# Mutating a minibinder against a bacterial glutaredoxin domain-containing protein

The target is a glutaredoxin domain-containing protein from bacteria.

Target sequence: MSKVTMYVKDGCPYCAAARKHFTEEGYEITEINVPKTPGAREKMLELSGGKSMVPVIVAEDGTVTVGFGGG

Starting binder: GLEEWEYIVEYRYREDGKIWTWPAKVIRDGDRWTVEMIGEDDGEEYIGPWSIPAKSPNMTPEEAIEEVLKKVGFDAIRLKRIR

Computed backbone of the complex, before any changes:
């Protein structure tokens, strides 16, 4: 089973699109709500290389994707 | 060159009816449109980007916003150009 962690926030349309995509592909999704989770913003920025953008998507192998566009 | 616009965008998530309002930046670069929702007051988290091809030479920034939102399960309610 494939797994993905997504750093998201409420009202993010591209986060909603990413959730739909990974659900349809059969992934186990862990979502971290950035504004509501202490420390999550700092971790998201470390993962994204300083980009303050959602969603930030972390694959099981550690690959980080910033944004979810053009789908 | 590049053309850019800024909007205040009010939109609704179709699945639960919840309404959001965010600033957006719309960028046209040739035949490509890109829509970014710019972060809120307490943060700098941008929501973006999503790029689509122009459907016609006369496509407007409003149409680009509407098309992107529709693709991701939202309906645009109100668009106000601010720049």
């Amino acid at each position: 089973m494939s797994k993905v962690t997504m750093y998201v926030k409420d009202g993010c349309p591209y986060c909603a699109a990413a959730r739909k995509h990974f659900t349809e592909e059969g992934y186990e999704i862990t979502e971290i709500n950035v504004p509501k989770t202490p420390g999550a913003r700092e971790k998201m920025l470390e993962l994204s290389g300083g980009k303050s953008m959602v969603p930030v998507i972390v694959a099981e192998d550690g690959t980080v994707t910033v944004g979810f566009g053009g789908g | 060159g590049l053309e850019e616009w800024e909007y205040i965008v009010e939109y609704r998530y179709r699945e639960d009816g919840k309404i959001w309002t965010w600033p957006a930046k719309v960028i046209r670069d040739g035949d490509r449109w890109t829509v970014e929702m710019i972060g809120e007051d307490d943060g700098e988290e941008y929501i973006g980007p999503w790029s689509i091809p122009a459907k016609s030479p006369n496509m407007t920034p409003e149409e680009a916003i509407e098309e992107v939102l529709k693709k991701v399960g939202f309906d645009a309610i109100r668009l106000k150009r601010i720049r």

All structures and binding effects here are computed, and however plausible, none has been measured.

## V35E and I47K

With V35E and I47K in the binder, the modelled interaction is about as strong as before, so the starting design remains the running best. In strand 3, Glu35 hydrogen-bonds to target Tyr14, as the valine's backbone did. In strand 4, Ile47 lay against target Lys9, Cys12, Pro13 and Tyr14, whereas Lys47 makes backbone hydrogen bonds with target Ser52 and Val54. Binder Tyr46 gains packing while Glu44 and Glu45 lose contacts, suggesting an even trade as the strand resettles.

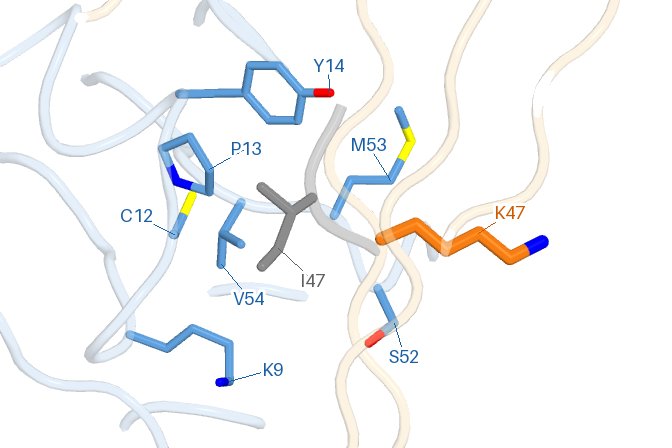
I47K near target Cys12, Pro13, Tyr14, Ser52 and Val54, with the old side chain gray, the new one orange and target residues blue. In every panel, a dashed line is a polar contact in that particular model; only those that persist from model to model count as bonds in the text.

## E45Q and V72Q

The pair E45Q and V72Q is predicted to destabilize the complex and is dropped. Glu45, in strand 4, formed salt bridges with target Lys9 and Arg41, which neutral glutamine cannot do. Val72, in the helix, offered a nonpolar surface to target Pro13, Tyr14 and Ala17. Either loss could matter, but the mutant has no reliable pose to inspect.

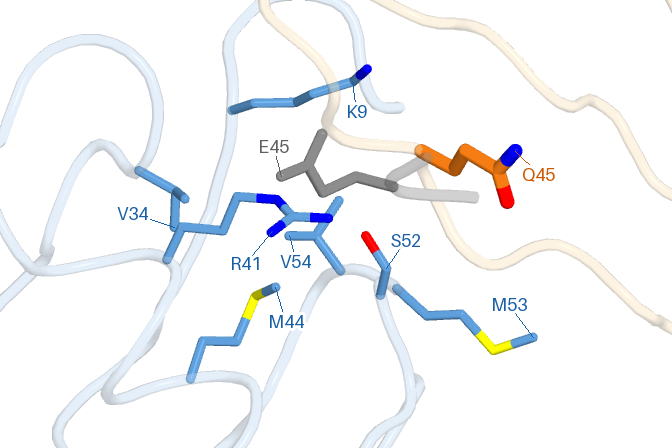
E45Q with target Lys9, Arg41 and nearby residues.

## Y7F and W50Y

The modelled interaction gets stronger with Y7F and W50Y, making this mutant the running best. Position 7, in strand 1, has no lasting target contact either way. In strand 4, Tyr50 keeps tryptophan's packing on target Tyr14, Phe68, Gly69 and Gly70 but gives up Ala17, while binder Glu45 gains target Met44. A smaller ring may fit this glycine-rich loop better, though neither mutation is tested alone.

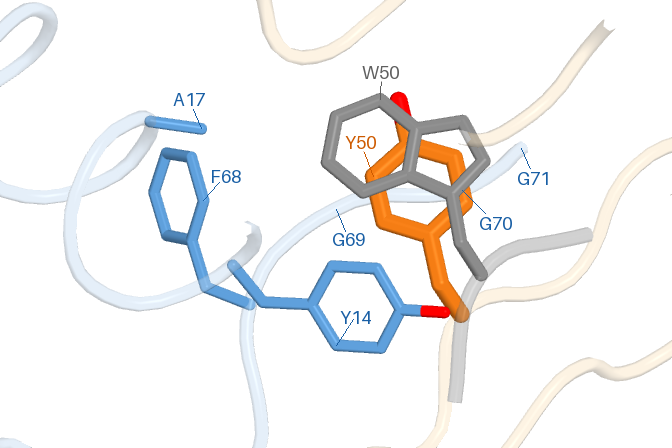
W50Y beside target Tyr14, Ala17 and the loop from Phe68 to Gly71.

## Y46T and V72Y

Combining Y46T with V72Y is predicted to destabilize the complex severely, and neither is kept. Tyr46, in strand 4, paired its backbone with target Ser52 and Val54 and rested on Met53. Threonine offers less packing surface, while tyrosine at 72 may crowd target Pro13 and Tyr14. No trustworthy pose emerges to separate these possibilities.

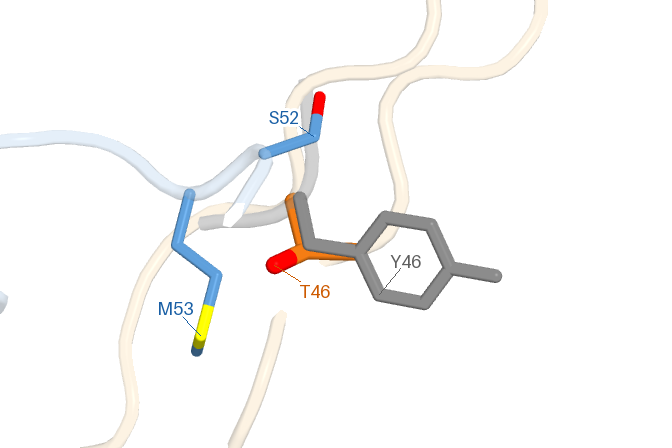
Y46T next to target Ser52 and Met53.

## R32M

R32M alone makes the modelled interaction weaker and is set aside. Arg32, in strand 3, only grazed target Gly71, and the mutant's placement is uncertain. So light a contact hardly explains the result, although the lost positive charge may matter.

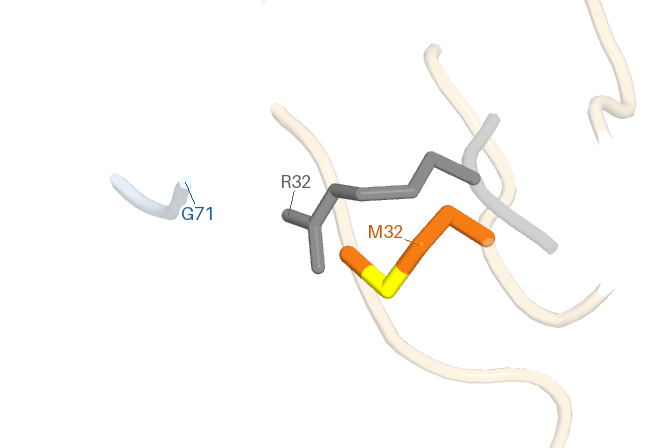
R32M near target Gly71.

## Y13I and S51H

The modelled interaction gets much weaker with Y13I and S51H, so both are discarded. Tyr13, in strand 1, covered target Ala16, and Ser51, in strand 4, made a backbone hydrogen bond with target Gly71. Losing the flat ring or adding bulk beside the target's loop could be responsible, but no dependable pose is available.

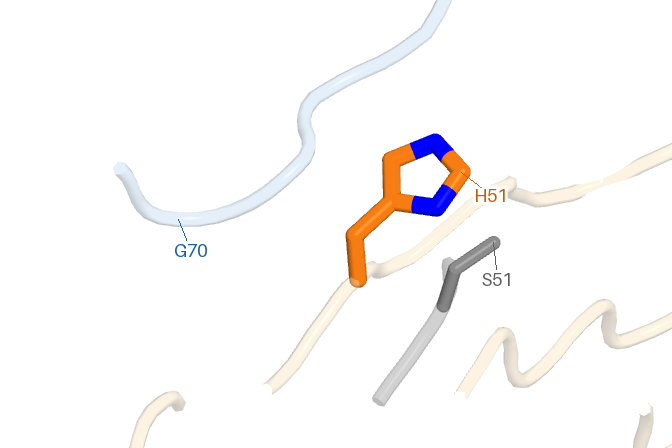
S51H beside target Gly70.

## R32S and E44W

Together, R32S and E44W are predicted to destabilize the complex and are left behind. Binder Arg32 brushed target Gly71, and Glu44, in strand 4, brushed target Arg41 and Ser52. The mutant cannot be placed with confidence. It again removes the charge at 32, though the bulky tryptophan could also contribute.

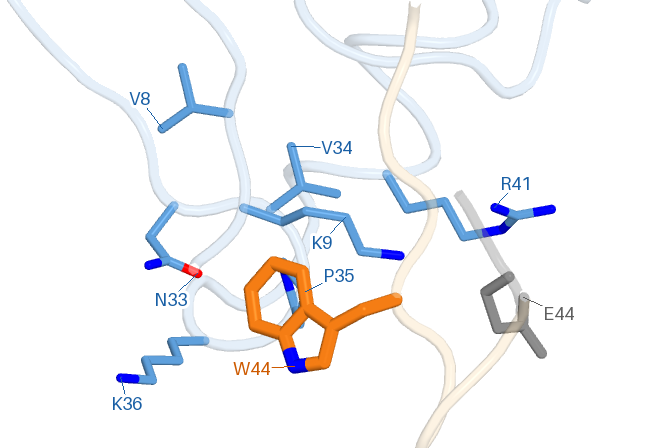
E44W, laid onto the earlier design's pose, near target Lys9, Val34, Pro35 and Arg41.

## M37W and F74T

A large predicted destabilization follows M37W and F74T, and the running best stands. Met37, in strand 3, and Phe74, in strand 5, both packed against target Pro13, with Phe74 also reaching Ala16. The pose becomes uncertain, but enlarging one side chain and making the other small and polar plausibly spoils the fit around the proline.

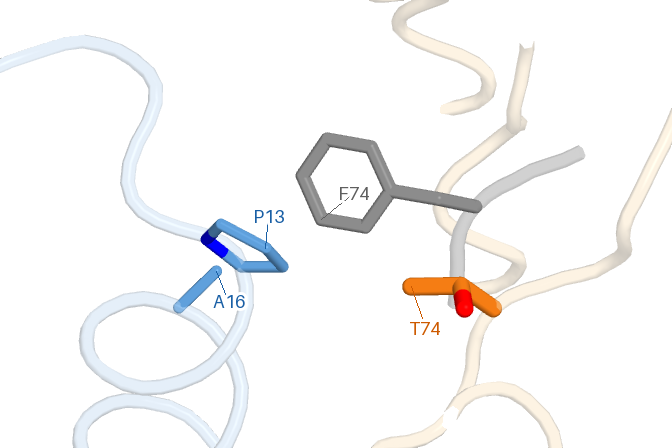
F74T facing target Pro13 and Ala16.

## R32K and E44K

R32K with E44K leaves the modelled interaction essentially unchanged and is not adopted. Binder Lys32 loses arginine's faint touch on target Gly71. Lys44 engages more than glutamate did, packing on target Arg41 and making backbone hydrogen bonds to Arg41 and Ser52. Of the replacements at 32, only lysine keeps the charge and avoids a predicted loss, hinting that charge matters there.

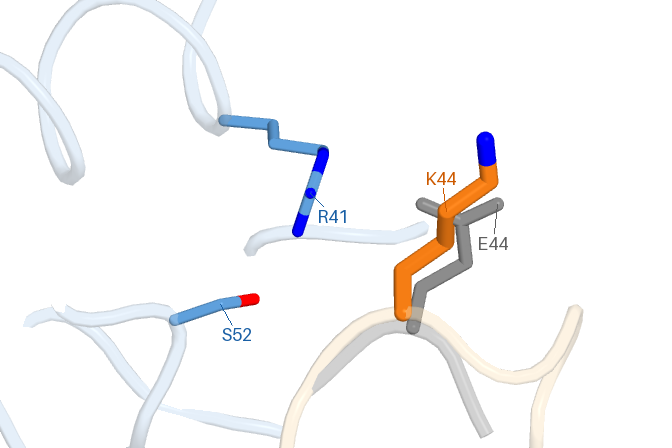
E44K with target Arg41 and Ser52.

## P53Y and K80E

P53Y and K80E are predicted to stabilize the complex greatly, and this mutant becomes the running best. Pro53, in strand 4, skimmed target Gly71, but Tyr53 has no consistent contact here, nor does either residue at 80, in strand 5. Elsewhere, binder Glu15 gains a salt bridge to target Lys20, and Trp22 gains packing on target Gly11 and Cys12. Binder Glu45 loses contacts, including its bridge to target Arg41. The benefit seems indirect, perhaps from freeing the backbone of proline or shifting the overall charge.

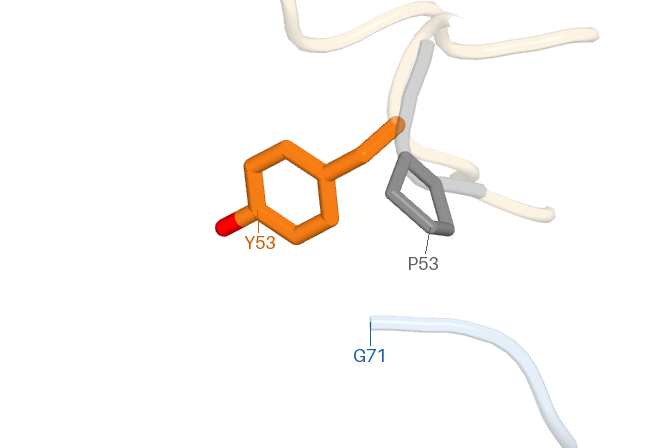
P53Y near target Gly71.

## Y11M and Y46H

With Y11M and Y46H, the modelled interaction gets far weaker, and both are rejected. In strand 1, Met11 still touches target Pro13 but cannot make tyrosine's hydrogen bond to the target's Gly11 backbone. Binder Tyr46 by now lay against target Lys9, Val34, Pro35, Met44 and Val54. His46 instead pairs its backbone with target Ser52 and Val54 and packs on Met53. The bridge to target Lys20 also disappears. Either tyrosine may be the costly loss.

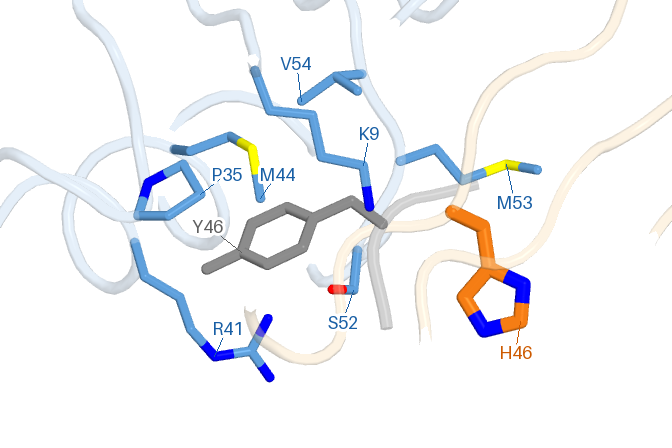
Y46H among target Lys9, Pro35, Met44, Ser52, Met53 and Val54.

## P49S

P49S is predicted to stabilize the complex and joins the running best. Pro49, in strand 4, rested on target Gly67, whereas serine only lightly meets the surface around target Tyr14, Met53 and Phe68. The new hydrogen bonds come from binder neighbours: Ser51's backbone to target Gly69, and Glu45's to target Arg41. Removing proline's rigid ring probably lets the strand lie better along the target.

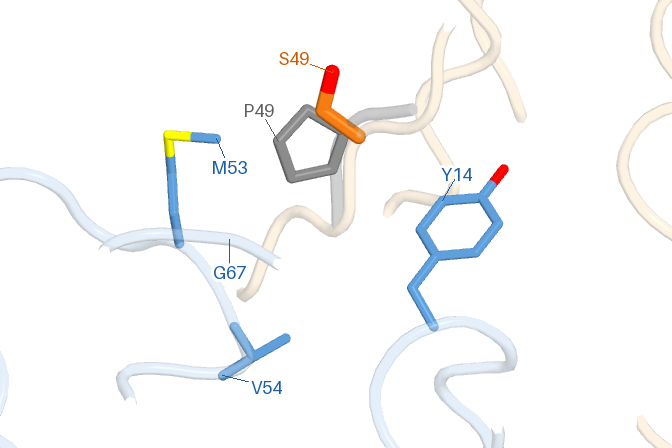
P49S near target Tyr14, Met53, Val54 and Gly67.

## W20F and L69M

The modelled interaction scarcely changes with W20F and L69M, which are not retained. In strand 2, Phe20 keeps tryptophan's contact with target Gly11 but loses Asp10. In the helix, Met69 meets target Pro13 as leucine did, although binder Val72 loses that contact. These conservative nonpolar swaps appear tolerable together.

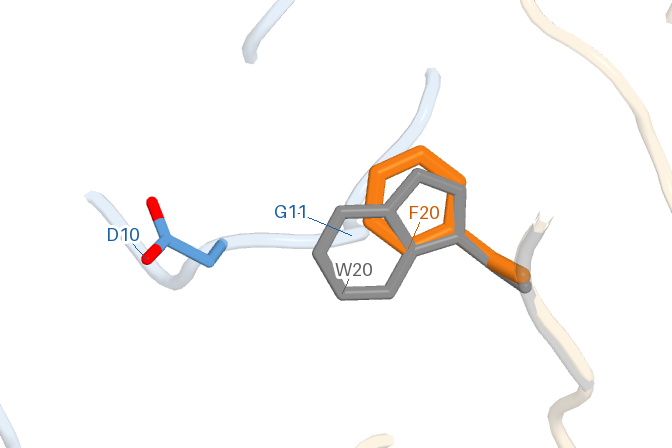
W20F beside target Asp10 and Gly11.

## E15K

E15K has little predicted effect on stability, and the running best keeps glutamate. This binder loop residue formed the salt bridge with target Lys20, and lysine finds no regular partner. That bridge therefore seems unlikely to explain the earlier large gain.

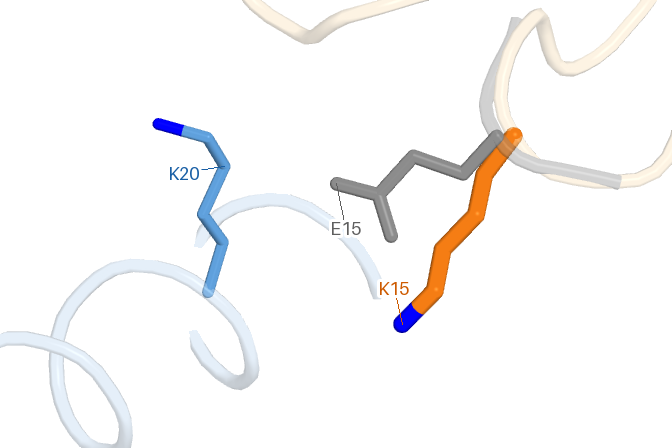
E15K near target Lys20.

## V68D

V68D makes the modelled interaction much weaker and is abandoned. Val68, in the helix, packed on target Tyr14. Aspartate still does, and even adds a hydrogen bond, but binder Val35, Arg32 and Ser51 lose hydrogen bonds to target Tyr14, Gly71 and Gly69, respectively. Taking a charged group out of water to sit against an aromatic ring probably costs more than the new bond repays.

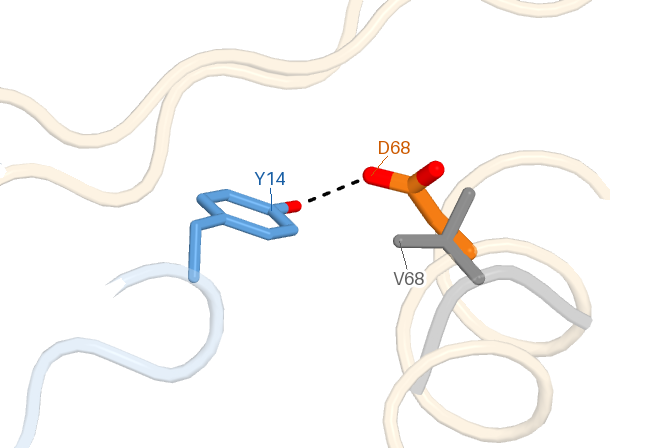
V68D against target Tyr14.

## Y53H and V72F

Y53H plus V72F is predicted to destabilize the complex, so neither goes forward. Binder Tyr53 now packed on target Gly71, a contact histidine does not hold. Compared with valine, Phe72 keeps target Tyr14 and Ala17 but exchanges Pro13 for Phe68, and binder Ser51 loses its bond to target Gly69. The larger ring may displace the target's loop, though histidine could share the blame.

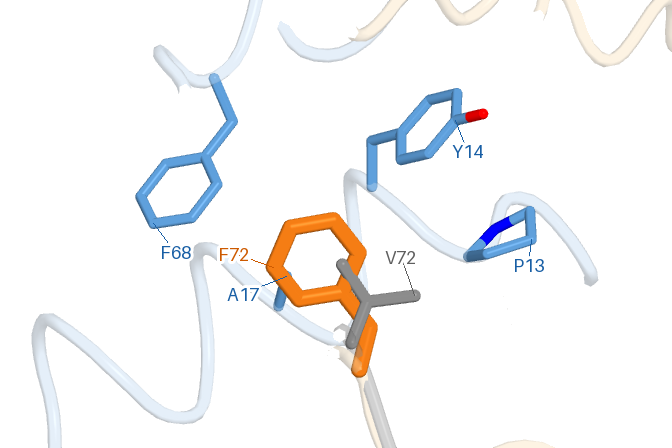
V72F with target Pro13, Tyr14, Ala17 and Phe68.

## S49R

After S49R, the modelled interaction holds about level, and serine stays. Arginine packs on target Met53 in place of serine's scattered light contacts. That such different side chains fare alike suggests the earlier gain came mainly from removing proline.

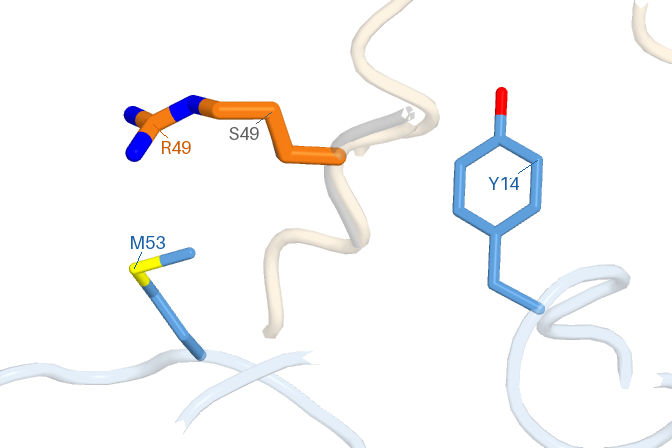
S49R near target Tyr14 and Met53.

## E40R

E40R is predicted to leave stability roughly unchanged and is passed over. Either residue at this strand 3 position only just reaches target Lys9. Binder Asp41 gains a salt bridge to that lysine while Glu45 loses its backbone bond to target Arg41, changes that may cancel.

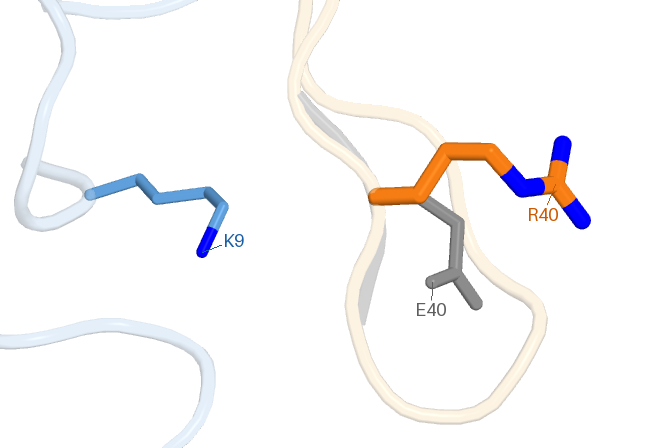
E40R near target Lys9.

## V35A and V72L

The modelled interaction gets markedly weaker with V35A and V72L, and the running best is kept. Binder Ala35 preserves the backbone bond to target Tyr14, and Leu72 touches target Pro13, Tyr14 and Ala17 as valine did. Yet binder Val68 loses target Tyr14, and the bonds from Arg32 to target Gly71 and Ser51 to target Gly69 vanish. Altered side-chain sizes may shift the fit around the tyrosine, though neither mutation is isolated.

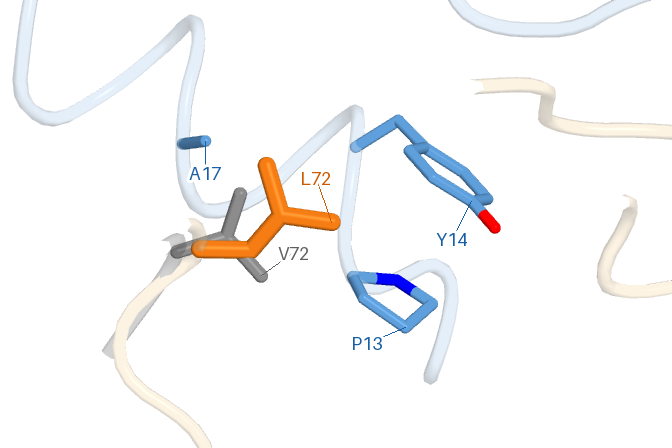
V72L facing target Pro13, Tyr14 and Ala17.

## The final design

The best design overall carries Y7F, W50Y, P53Y, K80E and P49S. It has a confidently modelled interface and is predicted to bind much more strongly than the starting design.

Final binder: GLEEWEFIVEYRYREDGKIWTWPAKVIRDGDRWTVEMIGEDDGEEYIGSYSIYAKSPNMTPEEAIEEVLKKVGFDAIRLERIR

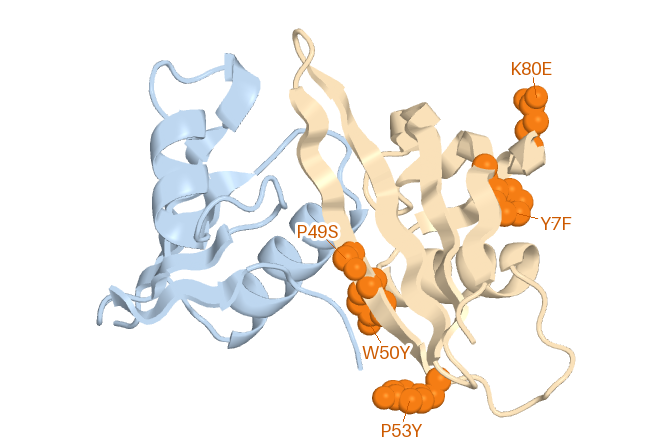
The whole final complex, with the target pale blue, the binder pale orange and side chains that differ from the start as orange spheres.

## What this target wants from a binder

The predictions favor a snug nonpolar surface around target Pro13, Tyr14, Ala16 and Ala17, supplied by binder Tyr13, Met37, Val68, Leu69, Val72 and Phe74. Avoid aspartate at 68. Valine is the safest choice at 72, where every larger replacement belongs to a mutant with weaker predicted binding, though always alongside another mutation.

They also favor a strand 4 able to make backbone hydrogen bonds, from binder Glu45 to target Arg41 and Ser52, Ile47 to Ser52 and Val54, and Ser51 to Gly69 and Gly71. Avoid proline at 49, and possibly at 53. On evidence from paired mutations, the binder does best with tyrosine at 46 against target Val34, Pro35 and Met44, at 50 and 53 along the target's glycine-rich loop, and at 11 to bond with target Gly11.

A positive residue at binder position 32 appears worth keeping, while charge reversals at 15 and 40 make little predicted difference. Overall, the predictions favor close fit and backbone pairing over additional salt bridges.